Interviewer: What chemical problem does this site pose?

Designer: A binder has to cover exposed hydrophobic side chains while satisfying nearby backbone groups and charges that would otherwise bond to water. The target is a eukaryotic ribosomal protein/NADH dehydrogenase domain-containing protein. All structures and effects on binding here are a prediction model's plausible guesses, not measurements.

Interviewer: The target sequence is: MAWRASLSRSVKEIRFLFCQSSPASAPAREFVKKNYADIKTSNPSLPFLVRECSGVEPQLWARYDMGVERCVSLGGLTEAQIDKKLEDLAKAG

The starting minibinder, of 92 residues, is: GKKYTIDAEVWEKKDGKIVLNFYLKDKHYEKPLNIDLESISDEEIKEKIKEELIKVLKEDGIKKIKILKIEVQRPKIMPLINANIELEIDDQ

The predicted pose of the binder on its target:
């Protein structure tokens, strides 16, 4: 998990947006529940926002320097695929 | 004054300290809050965030600060508070 230790060097903010109850958002909910503590321990200064909204498609947002943002749809992804998407966002900065 | 939106995180660090954590204009702020994260009410946390936000921005030399709106959310899956803050500041 070497990339997680460097996440806050390239990313200024991470936001998860998903539905609190829908099956479509379940992998995103589980990913956050299992990984938030480890990610925050490795990146204590990184805002890791969790937003729940009824009926929304699951999404992952990263904010970089100069207000640049990237969005990734999480619909249909497994927890492992979500982890890979987060890694990709970390390496894109 | 210009209007900005802040997405802030209130969370408990590993050492037990509760902190307010956010970026404004690419600058990072982390400030301790003396609160009980689980028992604090929504109205109380809004007042604490408002107080600390004004204090920290004044320390940075921003003199005209108007908090327009604070909304808080407690995700069901995580013991943390997210805050969305709309504010107006005179940064020129």
């Amino acid at each position: 998990m070497a990339w997680r230790a460097s996440l806050s060097r390239s990313v200024k903010e991470i936001r998860f947006l998903f539905c609190q109850s829908s099956p479509a958002s379940a992998p995103a909910r589980e990913f956050v529940k299992k990984n938030y503590a480890d990610i925050k321990t490795s990146n204590p200064s990184l805002p890791f926002l969790v937003r729940e909204c009824s009926g929304v498609e699951p999404q992952l947002w990263a904010r970089y320097d100069m207000g640049v943002e990237r969005c990734v749809s999480l619909g249909g992804l497994t927890e492992a695929q979500i982890d890979k998407k987060l890694e990709d966002l970390a390496k894109a900065g | 004054g210009k209007k900005y939106t802040i997405d802030a995180e209130v969370w408990e660090k590993k050492d037990g300290k509760i902190v307010l954590n956010f970026y404004l204009k690419d600058k990072h702020y982390e400030k301790p809050l003396n609160i009980d994260l689980e028992s604090i009410s929504d109205e109380e946390i809004k007042e604490k965030i408002k107080e600390e936000l004004i204090k920290v921005l004044k320390e940075d030399g921003i003199k005209k600060i108007k908090i327009l709106k604070i909304e808080v959310q407690r995700p069901k899956i995580m013991p943390l508070i997210n805050a969305n803050i709309e504010l107006e500041i005179d940064d020129q």

What comes of changing the binder's alanine 8 to valine and glutamate 9 to glycine?

Designer: The modelled interface deteriorates, and the start remains the working design. Binder Glu9, on the first strand, forms a salt bridge with target Lys40 and hydrogen bonds to target Tyr36 and the Phe48 backbone. Glycine can supply none of these, a plausible reason why the variant has no reliable placement.

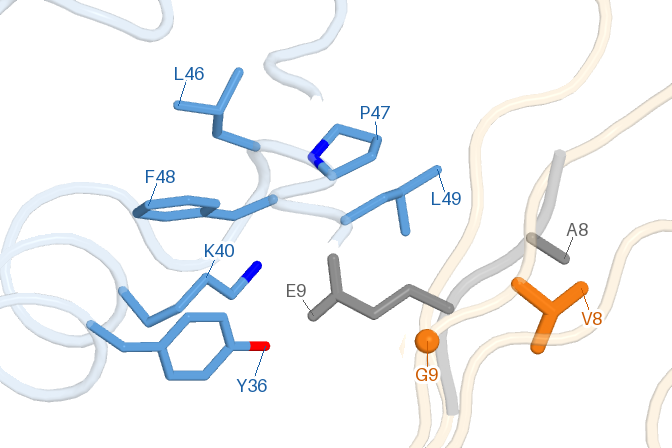
Glutamate 9 to glycine and alanine 8 to valine near target Tyr36 and Lys40, with old side chains gray, new ones orange and target residues blue. Dashes in these pictures mark polar contacts in a single prediction; some don't hold up in repeat predictions, and the text doesn't count them.

Interviewer: And glutamate 9 to lysine with asparagine 82 to aspartate?

Designer: The calculation strongly disfavors them and finds no convincing pose. Lysine probably repels target Lys40. On the binder's fifth strand, aspartate lacks the amide with which Asn82 hydrogen bonds to the target's Val50 backbone.

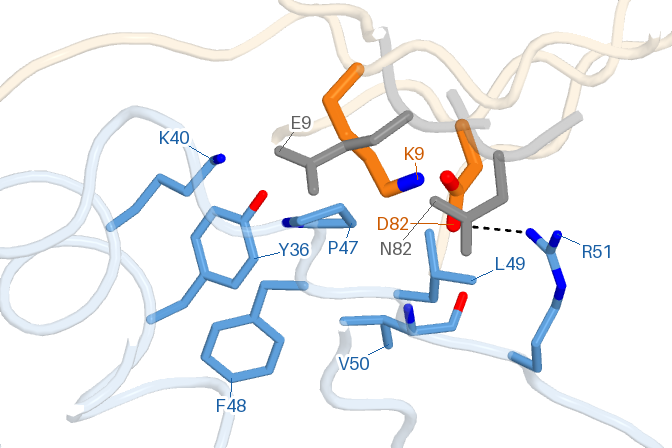
Glutamate 9 to lysine and asparagine 82 to aspartate, with target Lys40 and Val50.

Interviewer: What about glutamate 9 to histidine and asparagine 82 to valine?

Designer: Predicted binding is about the same, so neither is kept. In a shifted pose, binder His9 retains the bond to target Tyr36 and takes over bonding to the Val50 backbone, which valine's side chain cannot do. That may offset the lost salt bridge.

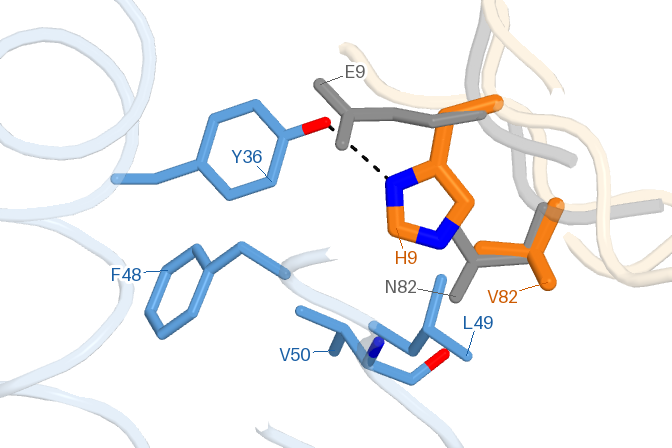
Glutamate 9 to histidine and asparagine 82 to valine near target Tyr36 and Val50, with the old binder laid onto the new pose.

Interviewer: Glutamate 9 to isoleucine, glutamate 30 to isoleucine and proline 75 to asparagine?

Designer: This is expected to be a much weaker binder, with no dependable pose. Position 9 loses its polar group, while a polar amide replaces the loop proline lying against target Val50. Either could matter.

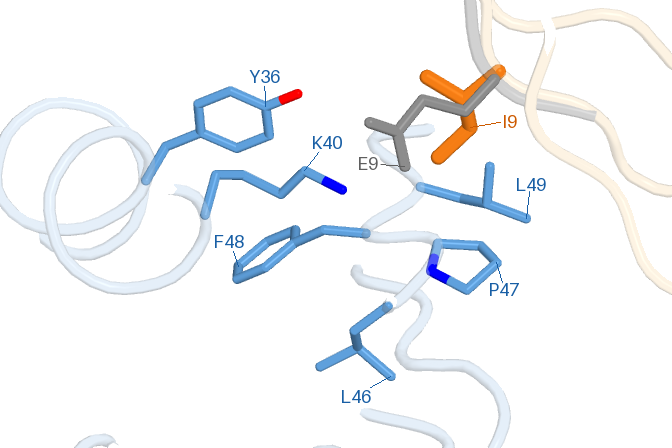
Glutamate 9 to isoleucine near target Tyr36 and Lys40, with the variant laid onto the earlier pose.

Interviewer: How do histidine 28 to asparagine and methionine 78 to isoleucine fare?

Designer: The modelled interface holds level, and the working design stays. Binder Ile78 covers target Val32 and Tyr36 as methionine does and adds Val50, so this patch seems to accept either shape. Binder position 28 moves its hydrogen bond from the target's Ser45 backbone to that of Lys12.

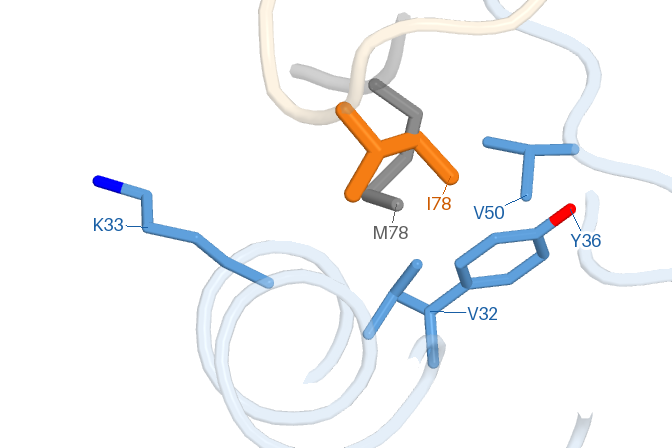
Methionine 78 to isoleucine, with target Val32, Tyr36 and Val50.

Interviewer: And tyrosine 23 to asparagine with histidine 28 to asparagine?

Designer: The modelled interface improves, and this becomes the working design. Binder Tyr23 rests against target Lys12 and Pro47, which asparagine only grazes. Binder Asn28 touches target Ser45 without histidine's hydrogen bond, while binder Asn21 gains one to target Lys40. Smaller side chains may let the strands settle, but the contacts don't clearly explain the gain.

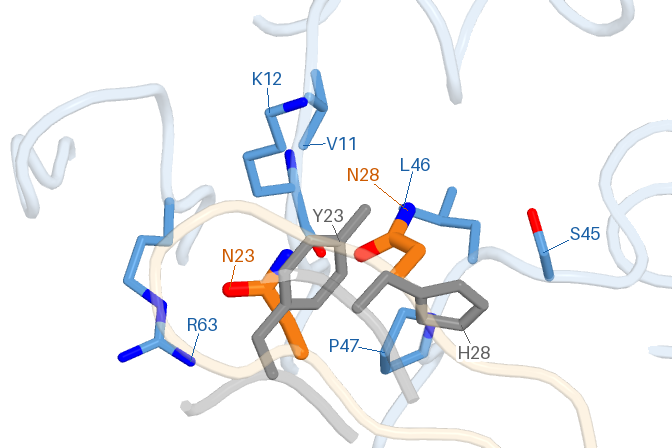
Tyrosine 23 and histidine 28 to asparagine, with target Lys12, Ser45 and Pro47.

Interviewer: Tryptophan 11 to phenylalanine and proline 75 to phenylalanine?

Designer: The calculation has no real preference, so neither carries forward. Binder position 11 still meets target Tyr36 and Lys40, and position 75 still meets target Val50 and Glu52. Both apparently tolerate another nonpolar ring.

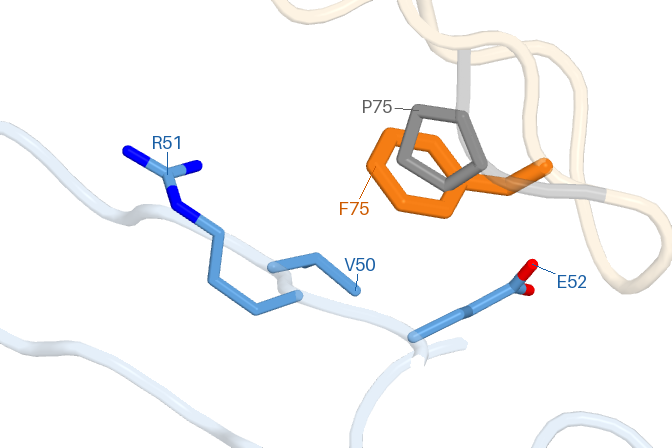
Proline 75 to phenylalanine, with target Val50 and Glu52.

Interviewer: What of glutamate 30 to lysine and leucine 80 to phenylalanine?

Designer: That variant is predicted to bind more weakly. Binder Lys30 gains a hydrogen bond to target Ser45, and binder Phe80 reaches target Val50 as well as Tyr36. However, binder Asp7 loses its salt bridge to target Arg51, and binder Asn21 its bond to target Lys40. Those losses may outweigh the local gains.

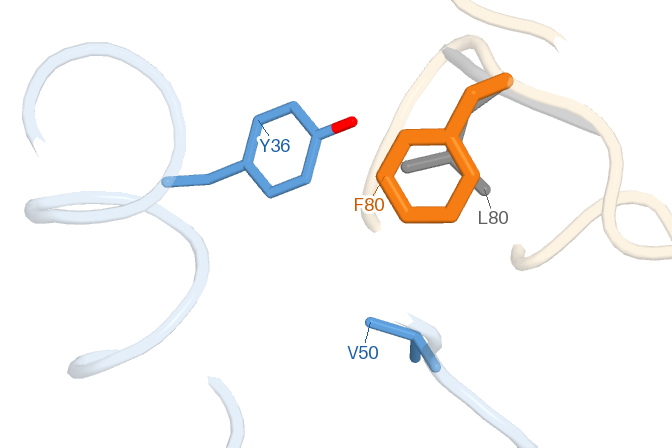
Leucine 80 to phenylalanine, with target Tyr36 and Val50.

Interviewer: This round has glutamate 9 to lysine, aspartate 26 to histidine and lysine 76 to histidine.

Designer: It is heavily disfavored by the calculation, with no trustworthy pose. Lysine again would face target Lys40. The histidines may also disturb the binder's loops, where Asp26 bonds to the target's Met66 backbone and Lys76 lies against target Gln20.

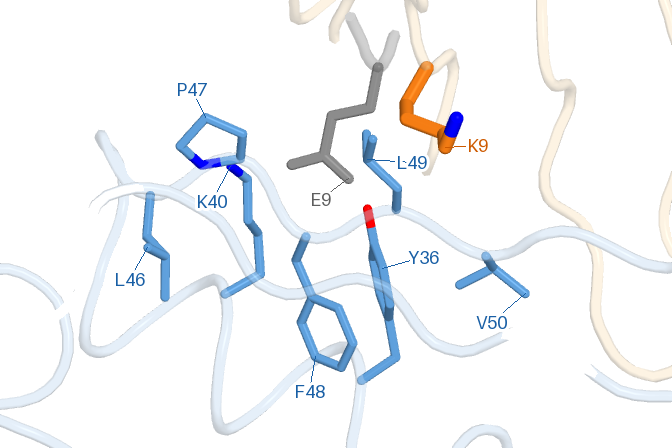
Glutamate 9 to lysine, with target Tyr36 and Lys40.

Interviewer: Proline 75 to serine, isoleucine 77 to arginine and asparagine 82 to aspartate?

Designer: Far weaker binding is predicted, and the placement is uncertain. Binder Ile77 nestles among target Phe18, Val32 and Val50, flanked by Arg29 and Lys33. Arginine would put positive charge into a greasy hollow with a positive rim, though the other changes may share the blame.

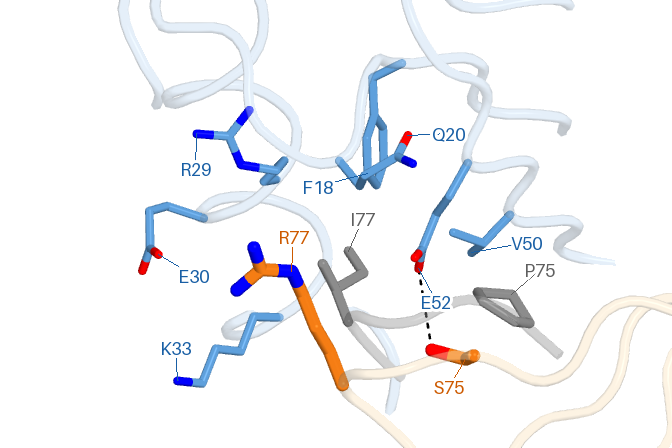
Isoleucine 77 to arginine and proline 75 to serine, with target Phe18, Arg29 and Val50.

Interviewer: How about glutamate 9 to aspartate and proline 75 to methionine?

Designer: The calculation favors the pair, and both are kept. The shorter binder Asp9 still bonds to target Tyr36 and Lys40 but no longer reaches Phe48. Methionine covers target Val50 and Glu52, as proline does. Binder Lys14 also gains a salt bridge to target Asp38, which may help.

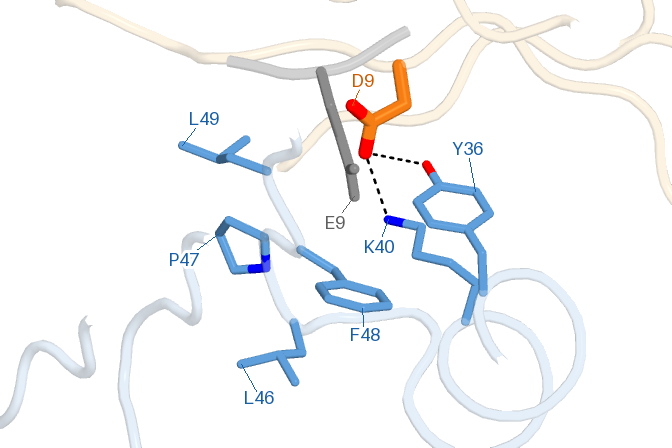
Glutamate 9 to aspartate, with target Tyr36, Lys40 and Phe48.

Interviewer: Then aspartate 9 to glutamate, tryptophan 11 to phenylalanine and glutamine 73 to asparagine?

Designer: The result is predicted to bind more tightly and becomes the working design. Binder Glu9 regains its hydrogen bond to the target's Phe48 backbone. Phenylalanine stays against target Tyr36 and Lys40 but leaves Ala37, and asparagine gives up glutamine's bond to the target's Glu52 backbone. Glutamate's reach may contribute, but this round doesn't isolate it.

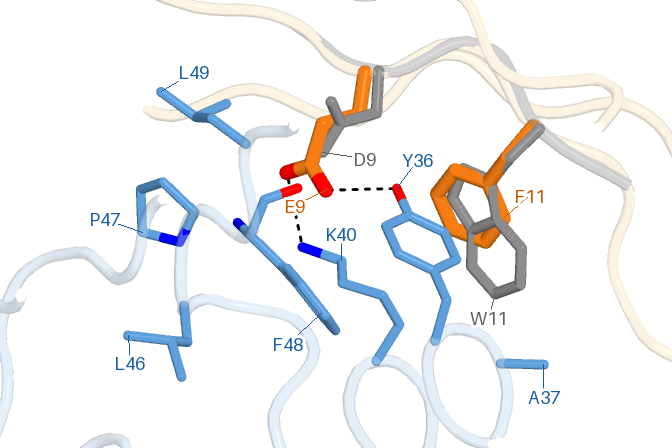
Aspartate 9 to glutamate and tryptophan 11 to phenylalanine, with target Tyr36, Lys40 and Phe48.

Interviewer: Methionine 75 to histidine and lysine 76 to tyrosine?

Designer: The modelled interface deteriorates sharply. The target neighbors stay the same, Val50 and Glu52 for histidine and Gln20 and Glu52 for tyrosine, so they explain little. Perhaps polar histidine suits target Val50 less well than methionine does.

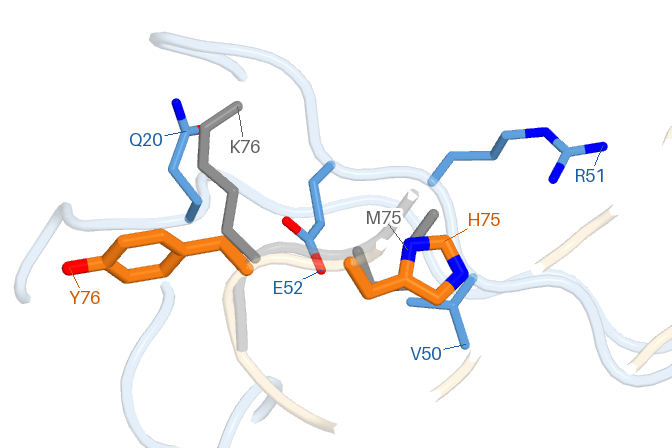
Methionine 75 to histidine and lysine 76 to tyrosine, with target Gln20, Val50 and Glu52.

Interviewer: And aspartate 7 to valine with methionine 75 to tyrosine?

Designer: A much weaker binder is expected. Valine keeps contact with target Leu49 and removes a like charge near target Glu13, while tyrosine adds a hydrogen bond to the target's Val50 backbone. Both look helpful, but packing is lost elsewhere, including binder Glu9 against target Phe48. Accommodating the hydroxyl may cost more than it returns.

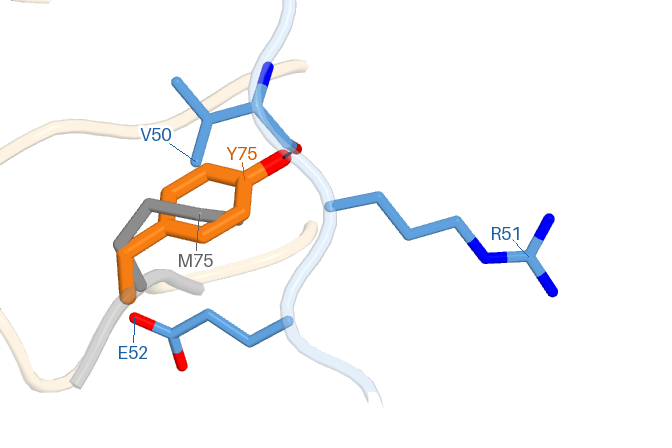
Methionine 75 to tyrosine, with target Val50 and Glu52.

Interviewer: Glutamate 9 to aspartate, methionine 78 to valine and leucine 80 to alanine?

Designer: These are strongly disfavored by the calculation. Every side chain shortens: aspartate keeps the salt bridge but loses the bonds to target Tyr36 and Phe48, valine leaves target Lys33, and alanine leaves target Val50. The surface around target Tyr36 is probably too thinly covered.

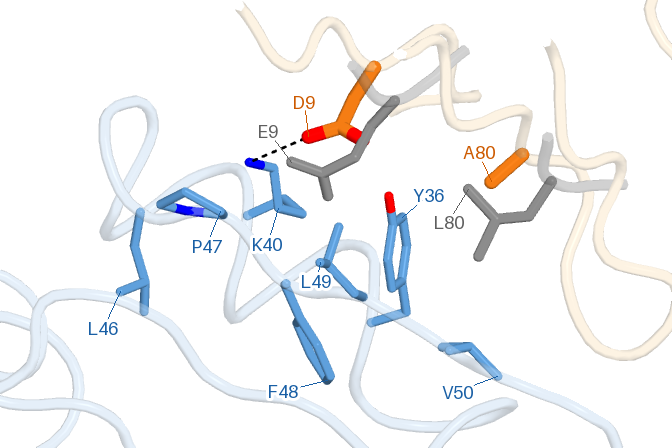
Glutamate 9 to aspartate and leucine 80 to alanine, with target Tyr36, Lys40 and Val50.

Interviewer: What happens with lysine 76 to tyrosine and asparagine 82 to isoleucine?

Designer: Tighter binding is predicted, and both join the working design. Binder Tyr76 keeps lysine's contact with target Gln20 and its backbone bond to target Glu52. Isoleucine forfeits the bond to target Val50 but stays on target Leu49, plausibly a better match for a hydrocarbon. Neither change can take sole credit.

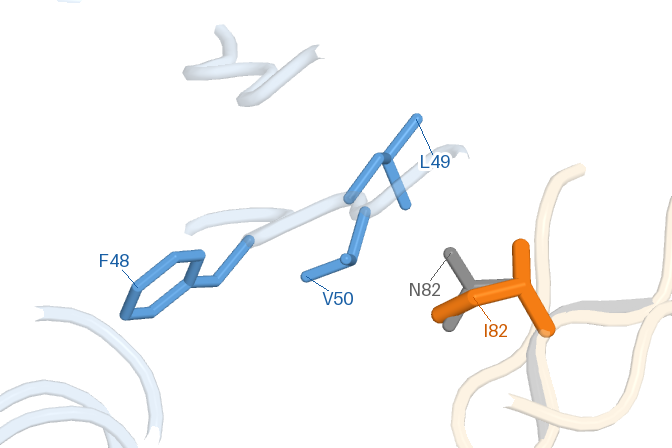
Asparagine 82 to isoleucine, with target Leu49 and Val50.

Interviewer: Glutamate 9 to isoleucine, asparagine 21 to lysine and isoleucine 77 to valine?

Designer: The modelled interface deteriorates greatly, leaving no credible pose. The side-chain bonds of binder Glu9 become impossible, lysine may disrupt asparagine's bond to the target's Pro44 backbone, and valine would fill less of the hollow at target Phe18.

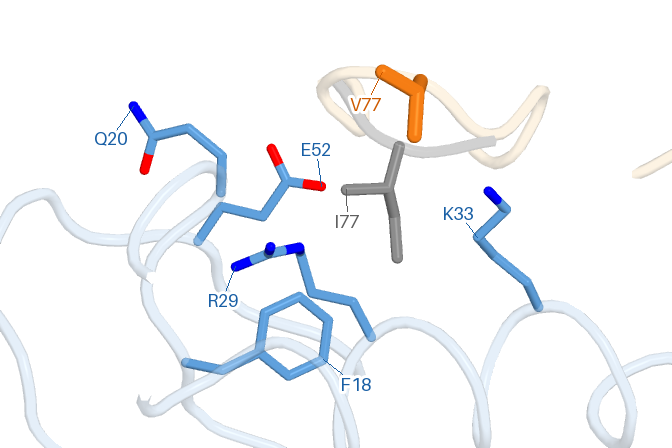
Isoleucine 77 to valine near target Phe18 and Arg29, with the variant laid onto the earlier pose.

Interviewer: And glutamate 9 to aspartate, phenylalanine 11 to tyrosine and tyrosine 76 to lysine?

Designer: This is predicted to bind more weakly. Binder positions 11 and 76 keep their partners, while aspartate holds target Tyr36 and Lys40 but loses the Phe48 backbone. Shorter reach may matter here, although aspartate also appears in an earlier favored pair.

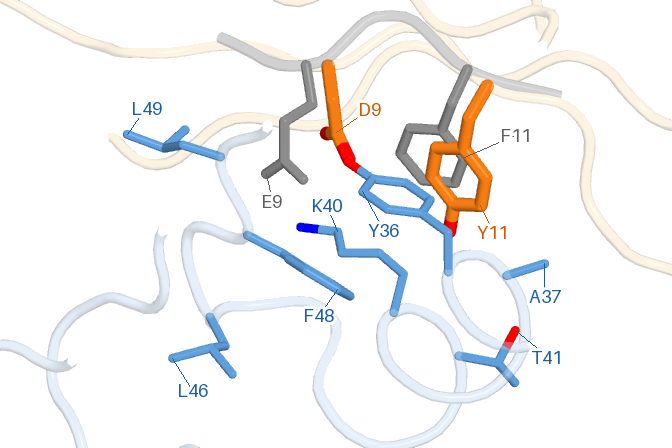
Glutamate 9 to aspartate and phenylalanine 11 to tyrosine, with target Tyr36, Lys40 and Phe48.

Interviewer: Which design comes out best overall?

Designer: The working design that gains Tyr76 and Ile82, alongside Phe11, Asn23, Asn28, Asn73 and Met75. Its interface is confidently modelled, and it is expected to be a far stronger binder than the start.

Its sequence is: GKKYTIDAEVFEKKDGKIVLNFNLKDKNYEKPLNIDLESISDEEIKEKIKEELIKVLKEDGIKKIKILKIEVNRMYIMPLIIANIELEIDDQ

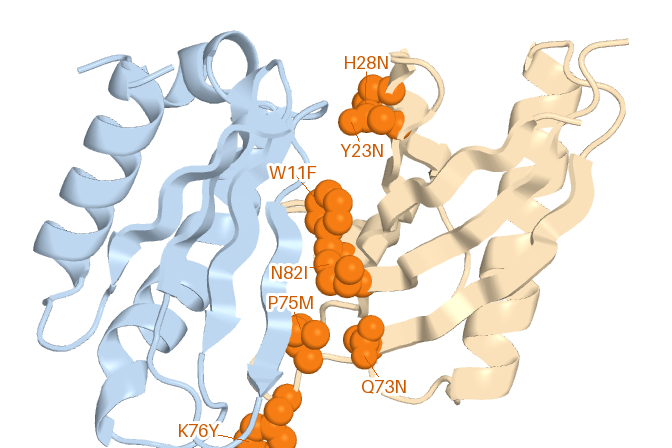
The whole final complex, target pale blue and binder pale orange, with side chains that differ from the start as orange spheres.

Interviewer: So what does this target want from a binder?

Designer: The changes come in groups, so individual preferences are inferences. At binder position 9, the predictions favor glutamate, which reaches target Tyr36, Lys40 and the Phe48 backbone, though aspartate or histidine can serve in some combinations. Beside it, they favor an aromatic ring at 11 and small asparagines at 23 and 28.

In the binder's loop, they favor hydrophobic cover: Met75 on target Val50, Ile77 by target Phe18, and Met78 and Leu80 on target Tyr36. The backbone at binder 76 and 77 bonds to target Glu52, and binder Ile82 extends the cover to target Leu49.

The combinations they disfavor put lysine, glycine or isoleucine at binder position 9, polar groups at 75, arginine at 77 or aspartate at 82, or shrink the hydrophobic side chains at 77, 78 and 80.